The target was an SRPBCC family protein from Nocardioides sp.

Target sequence: MPTVSRTFPVNPSPSAVIDYLKDFSHAEDWDPGTVSCTRQGQGPIVVGTKFHNVSKIAGVETELTYELTELTGSKLVFEGENESATSVDTITVVPHE

Starting nanobody, numbered sequentially: EVQLQASGGGFVQPGGSLRLSCAASGYTVSTNGVGWFRQAPGKEREFVSAIFSLPYERTYYADSVKGRFTISRDNSKNTVYLQMNSLRAEDTATYYCAPVEYGPSSGSGDDYDYWGQGTQVTVSS

A model of the two together, with the target as the first chain:
Amino acid sequence: MPTVSRTFPVNPSPSAVIDYLKDFSHAEDWDPGTVSCTRQGQGPIVVGTKFHNVSKIAGVETELTYELTELTGSKLVFEGENESATSVDTITVVPHE
Amino acid sequence: EVQLQASGGGFVQPGGSLRLSCAASGYTVSTNGVGWFRQAPGKEREFVSAIFSLPYERTYYADSVKGRFTISRDNSKNTVYLQMNSLRAEDTATYYCAPVEYGPSSGSGDDYDYWGQGTQVTVSS
Repeated sequence: MPTVSRTFPVNPSPSAVIDYLKDFSHAEDWDPGTVSCTRQGQGPIVVGTKFHNVSKIAGVETELTYELTELTGSKLVFEGENESATSVDTITVVPHE
Repeated sequence: EVQLQASGGGFVQPGGSLRLSCAASGYTVSTNGVGWFRQAPGKEREFVSAIFSLPYERTYYADSVKGRFTISRDNSKNTVYLQMNSLRAEDTATYYCAPVEYGPSSGSGDDYDYWGQGTQVTVSS
């Protein structure tokens, strides 16, 4: 039996989505693999803002310090590092048509 | 049945380059994680790189390969690549690709049935 599903496009502006996601501490709320994510420092979130992140990857809780390295109206890049590894997290927000 | 098949190894001089391929069947690389691992004789298998696609693209690199290796995928070929540049003698190993999981259910038991035979990379002058 075919299932017909209708999804209303939820089209907040890309900049509104970016405003929410740039605070990477919110990843605890939207990313099931994030165990904890805590902003370091205070003030507006800008390129250079850092977050202490614990994520579960391949069964291992992995601690990384993430830095916001790119922030536009539709794109975020976070670069994470610890003593043994680096991560690049690229988030691109596109309008749904 | 899930199969991830690594290929593209060979002999190369120090400073050279190779590109490894991980062709997947029964496993969709555009929605699932794929990792590269390597094992030299007498050493334990070590993590090299991984790519995850959802909810957004994430790439991970061991420090020993950061800046020299690049992981990527081609969804139309259901294939993940490892571009290896500036190769060194210590990169000599058998390279494997395997499923990797992200999130709370990951790693509740290793399943090495998917390791396959790997592909040999030999870097020597």

All structures and binding effects were computed rather than measured.

## Variant 1: Y56->P

Y56->P, in the binder's CDR2, was a predicted loss for binding relative to the starting design, the first baseline. Y56 had packed against target W30, D89, T90 and I91 and hydrogen-bonded to D89. The variant could not be placed reliably, perhaps because proline lacks both the aromatic ring and the hydrogen-bond donor.

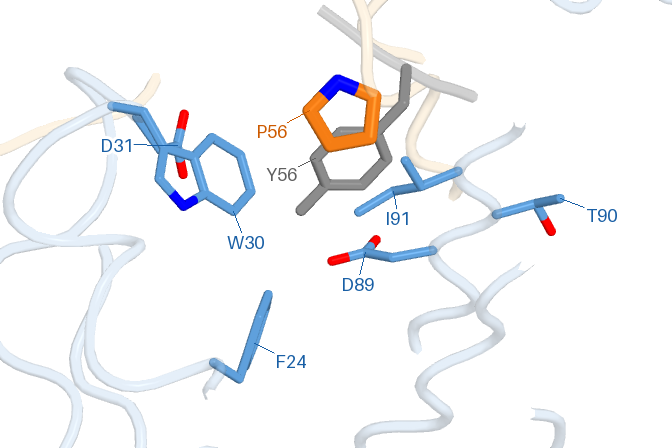
Y56->P near target W30, D89 and I91, with the old side chain gray, the new one orange and target residues blue. In every panel, a dashed line is a polar contact in that particular model; the text follows the consensus of the predictions, so the two can differ.

## Variant 2: G103->T

With G103->T in CDR3, the modelled interaction was weakened. G103 had formed a backbone-to-backbone hydrogen bond with target K56. No dependable pose emerged; a branched side chain may interfere with this close backbone approach.

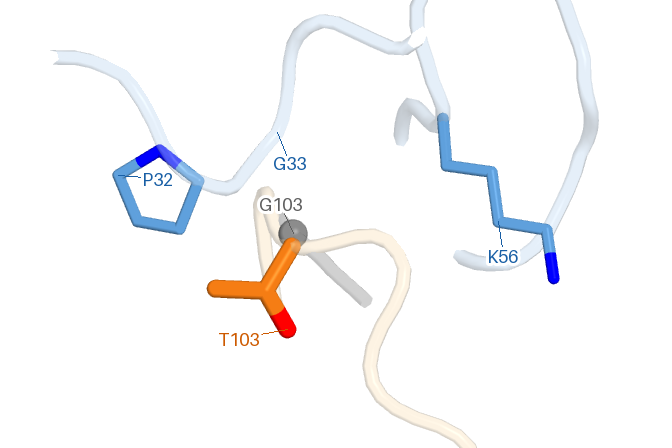
G103->T beside target P32, G33 and K56.

## Variant 3: Y56->K

Prediction placed Y56->K below the baseline, with an uncertain binding mode. Lysine could in principle pair with target D89, but its flexible chain was probably a poor replacement for a ring against target W30 and I91.

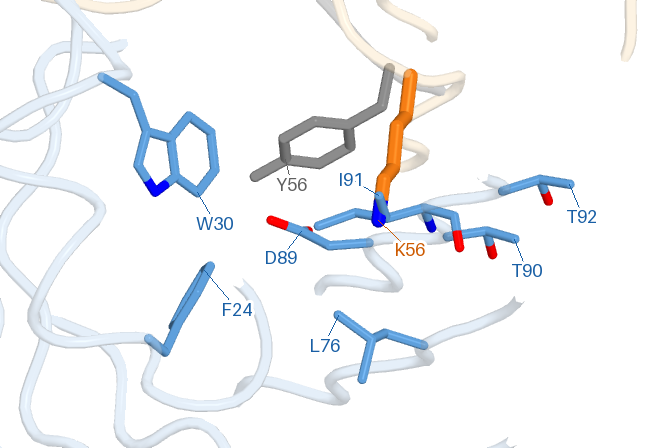
Y56->K laid onto the earlier pose, near target W30, D89 and I91.

## Variant 4: Y56->F/T59->M

The Y56->F/T59->M change seemed to hurt predicted binding and left the pose unresolved. Phenylalanine kept the ring but lacked a hydroxyl to bond with target D89, while binder T59 had paired with the backbone of target V88. The two effects could not be separated.

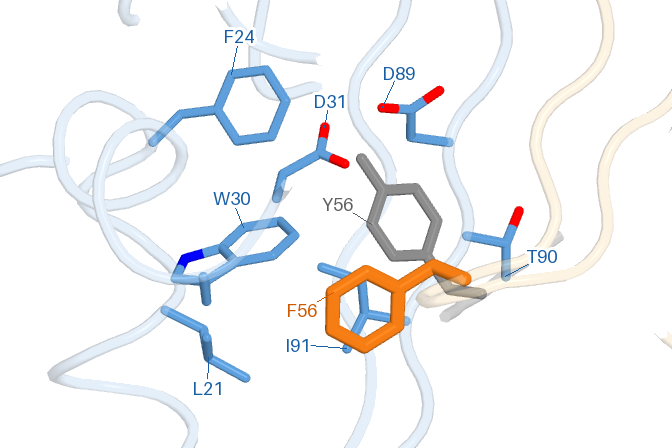
Y56->F near target W30, D89 and I91.

## Variant 5: G107->D

G107->D was predicted to perform on par with the baseline and was not retained. Both residues only grazed target A58 and G59, suggesting that this CDR3 position was too peripheral for the added charge to matter.

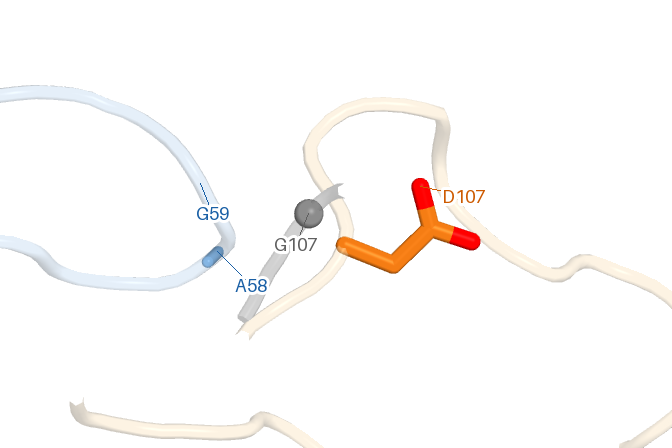
G107->D beside target A58 and G59.

## Variant 6: S106->V

S106->V was a computed loss for binding. In CDR3, S106 had rested against target A58 and hydrogen-bonded to the backbone of target G59. The variant gave no reliable pose, possibly because this target loop suits a small hydroxyl group better than a branched hydrocarbon.

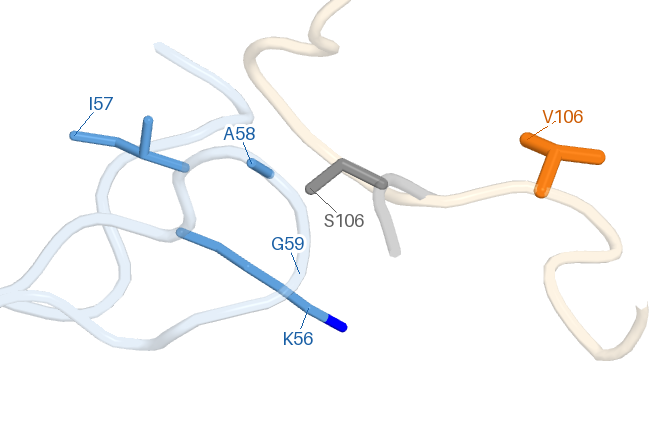
S106->V laid onto the earlier pose, beside target A58 and G59.

## Variant 7: Y56->H

In the Y56->H variant, the predicted interaction was strengthened, making it the new baseline. Histidine kept the packing against target W30, D89, T90 and I91 and the hydrogen bond to D89, while binder P55 gained contact with target D31. A smaller polar ring may have let CDR2 settle closer.

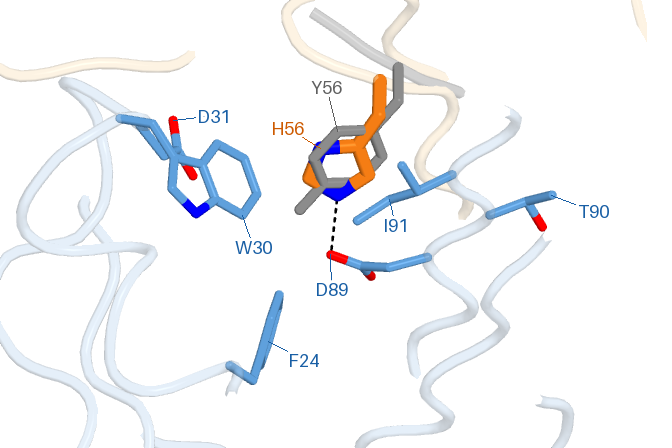
Y56->H near target W30, D31, D89 and I91.

## Variant 8: R58->K

Modelling ranked R58->K above the baseline, and this CDR2 substitution was carried forward. Arginine had formed salt bridges with target D31 and D89; lysine kept only the bridge and packing with D89. The contacts did not explain the gain, although the slimmer cation may have fitted more easily.

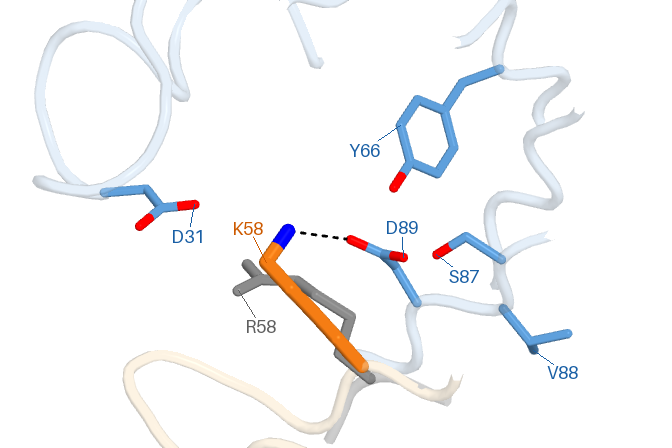
R58->K near target D31, Y66 and D89.

## Variant 9: H56->Y/G107->L

The H56->Y/G107->L change appeared to harm computed binding. Tyrosine made the same contacts as histidine, and leucine, like glycine, scarcely reached target A58 and G59. The result agreed with the earlier preference for histidine, but a contribution from leucine could not be excluded.

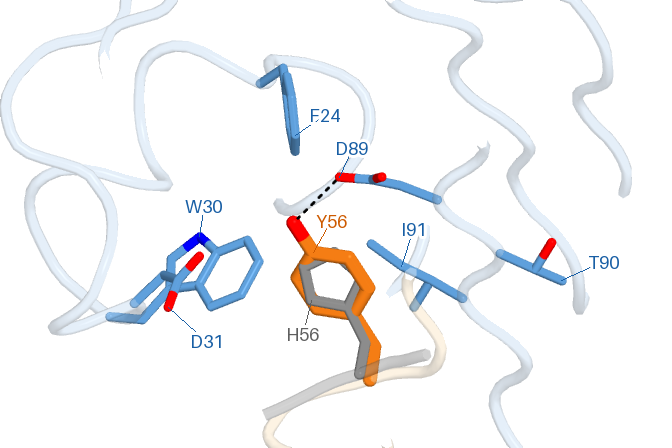
H56->Y near target W30, D89 and I91.

## Variant 10: Y102->N

Y102->N was predicted to perform far worse than the baseline. This CDR3 tyrosine had hydrogen-bonded to target D31 and packed against target D31, G33 and I57. Asparagine, which yielded no trustworthy pose, is polar but was probably too short to span those residues.

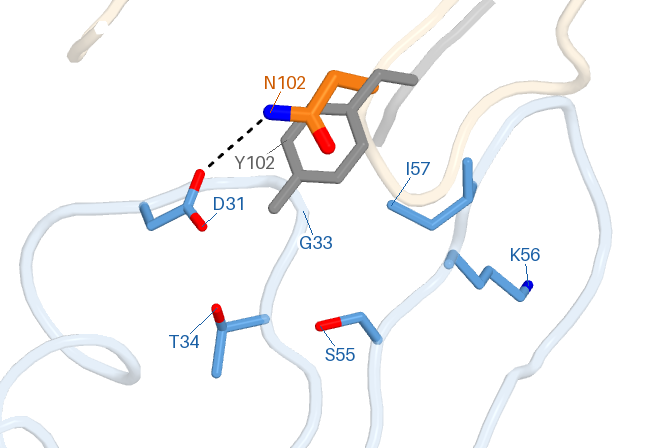
Y102->N near target D31, G33 and I57.

## Variant 11: E57->D

E57->D, in CDR2, was a loss for modelled binding. The backbone hydrogen bond with target T90 persisted, but binder S106 lost its bond to the backbone of target G59. How a shorter side chain could produce that change in CDR3 was unclear.

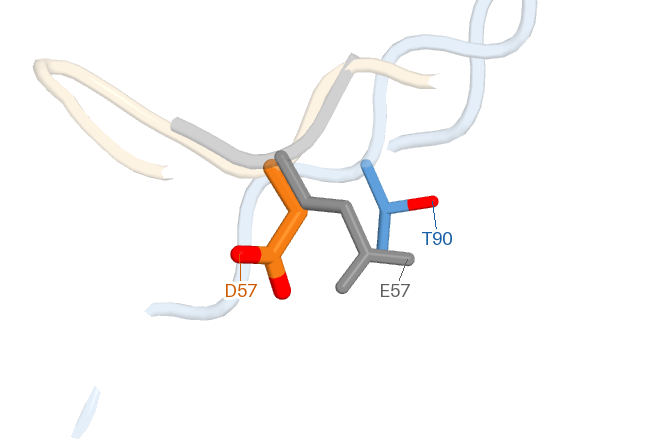
E57->D beside target T90.

## Variant 12: K58->I

With K58->I, the predicted interaction was greatly weakened and the binder could not be positioned with confidence. Lysine had packed against target D89 and formed a salt bridge with it. Isoleucine presumably left that carboxylate without its countercharge.

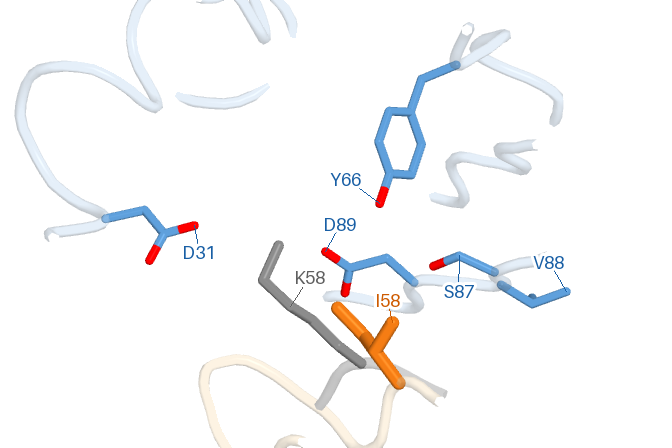
K58->I near target D31, Y66 and D89.

## Variant 13: Y102->R

Computation placed Y102->R far below the baseline, without a settled pose. Arginine offered a charge complementary to target D31, but probably could not reproduce the ring's packing against target G33 and I57. As with asparagine, polarity alone appeared insufficient.

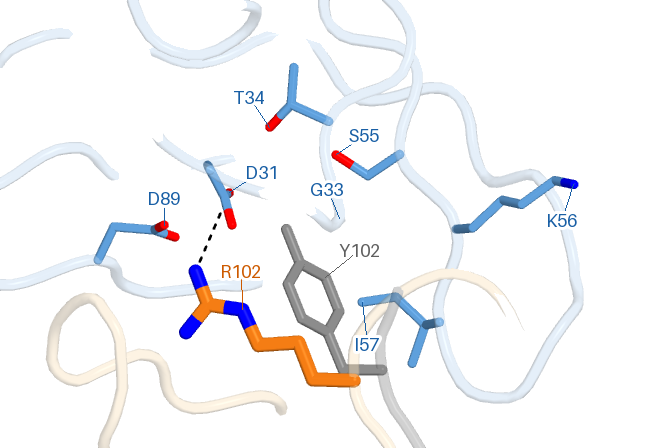
Y102->R near target D31, G33 and I57.

## Variant 14: K58->V

The K58->V change seemed to hurt predicted binding severely and left the complex poorly defined. Like isoleucine, valine is branched and uncharged, which again suggested a need for the salt bridge to target D89.

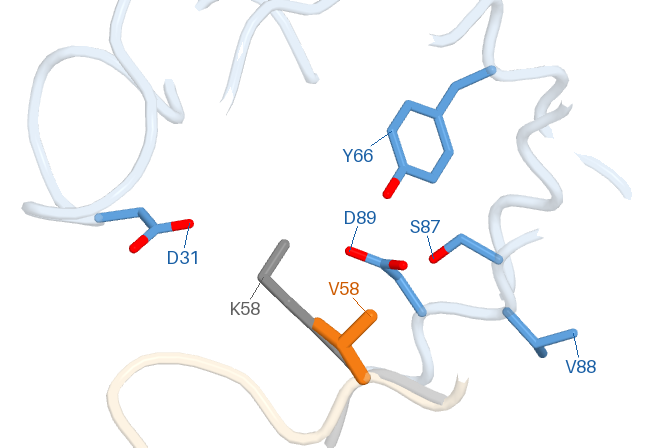
K58->V laid onto the earlier pose, near target D31, Y66 and D89.

## Variant 15: F52->W

F52->W was predicted to perform far better than the baseline and was adopted. Both rings packed from CDR2 against target I57, while binder T59 lost a backbone hydrogen bond to target S87. No new contact accounted for the gain, though the larger indole may have covered the hydrophobic I57 more fully.

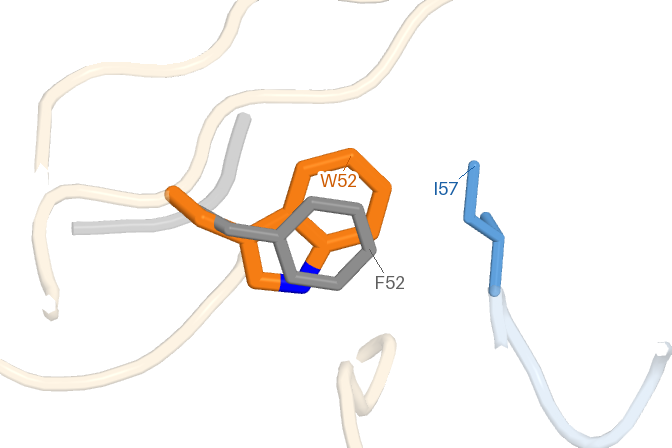
F52->W beside target I57.

## Variant 16: E57->D/T59->N

E57->D/T59->N was a predicted gain for binding, and both substitutions were kept. The backbone bonds to target T90 and V88 persisted, binder D57 added packing against T90, and binder D63 lost packing against target A85. E57->D alone had been unfavorable earlier, so the difference could reflect N59, the pairing or the newly present W52.

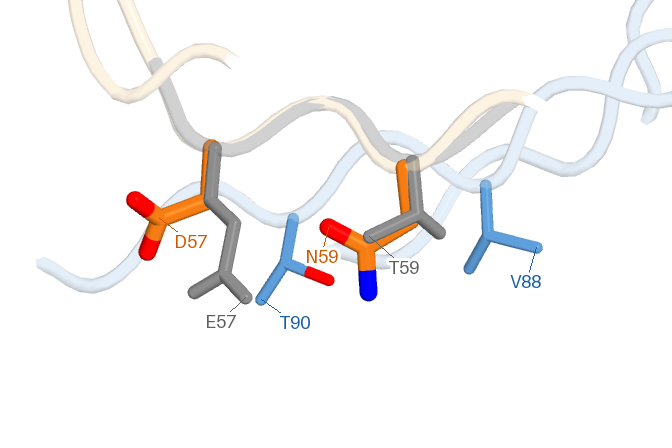
E57->D/T59->N beside target V88 and T90.

## Variant 17: K58->I

When K58->I was applied to the updated baseline, the modelled interaction was again greatly weakened, with no credible pose. Here lysine had hydrogen-bonded to target Y66 as well as bridging to target D89, and isoleucine's side chain could form neither bond.

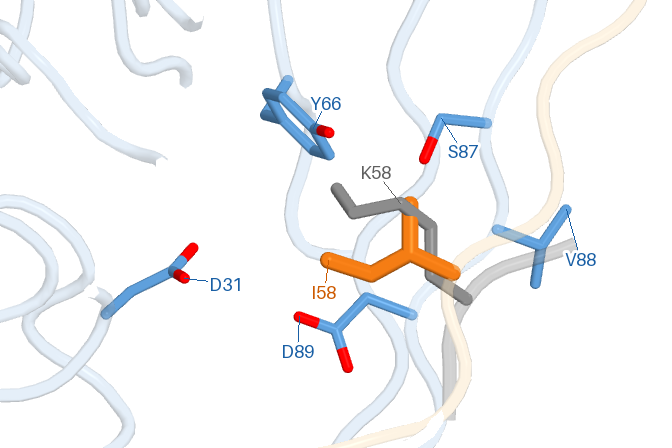
K58->I near target Y66 and D89.

## Final design and target preferences

The best design was variant 16, carrying F52->W/Y56->H/E57->D/R58->K/T59->N, all in CDR2. It was predicted to bind far better than the starting nanobody, with a confidently modelled interface.

Final sequence: EVQLQASGGGFVQPGGSLRLSCAASGYTVSTNGVGWFRQAPGKEREFVSAIWSLPHDKNYYADSVKGRFTISRDNSKNTVYLQMNSLRAEDTATYYCAPVEYGPSSGSGDDYDYWGQGTQVTVSS

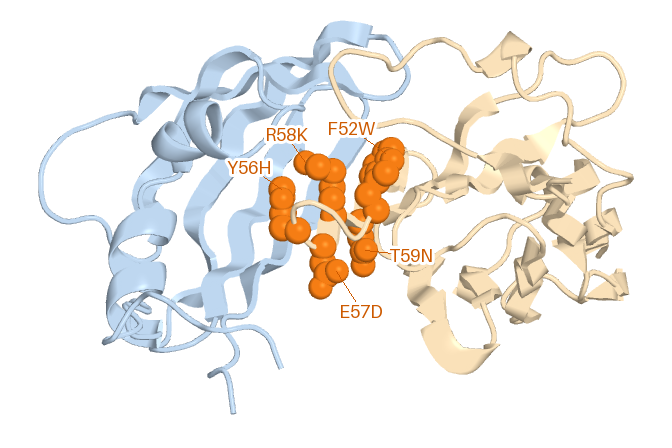
The final complex, with the target pale blue, the binder pale orange and side chains that differ from the start as orange spheres.

The predictions favored a binder that paired with the target's backbone in two places. Binder D57, N59, Y61 and D63 bonded to target T90, V88, T86 and S84, respectively, while binder E101 and G103 bonded to target A58 and K56. In the framework, Y60 added packing and K66 formed salt bridges with target E79 and E81, although neither was varied.

In CDR2, the favored side chains were a large aromatic at 52 against target I57, a compact hydrogen-bonding ring at 56 against target W30 and D89, and a cation, preferably lysine, at 58 beside D89. Aspartate at 57 was favored only alongside N59 and W52. In CDR3, the predictions supported keeping Y102 across target D31, G33 and I57, glycine at 103 and serine at 106, whereas position 107 tolerated aspartate.

The clearest changes to avoid were branched hydrophobic residues at 58 and the nonaromatic replacements of Y102. Proline or lysine at 56, threonine at 103 and valine at 106 carried smaller but definite predicted costs.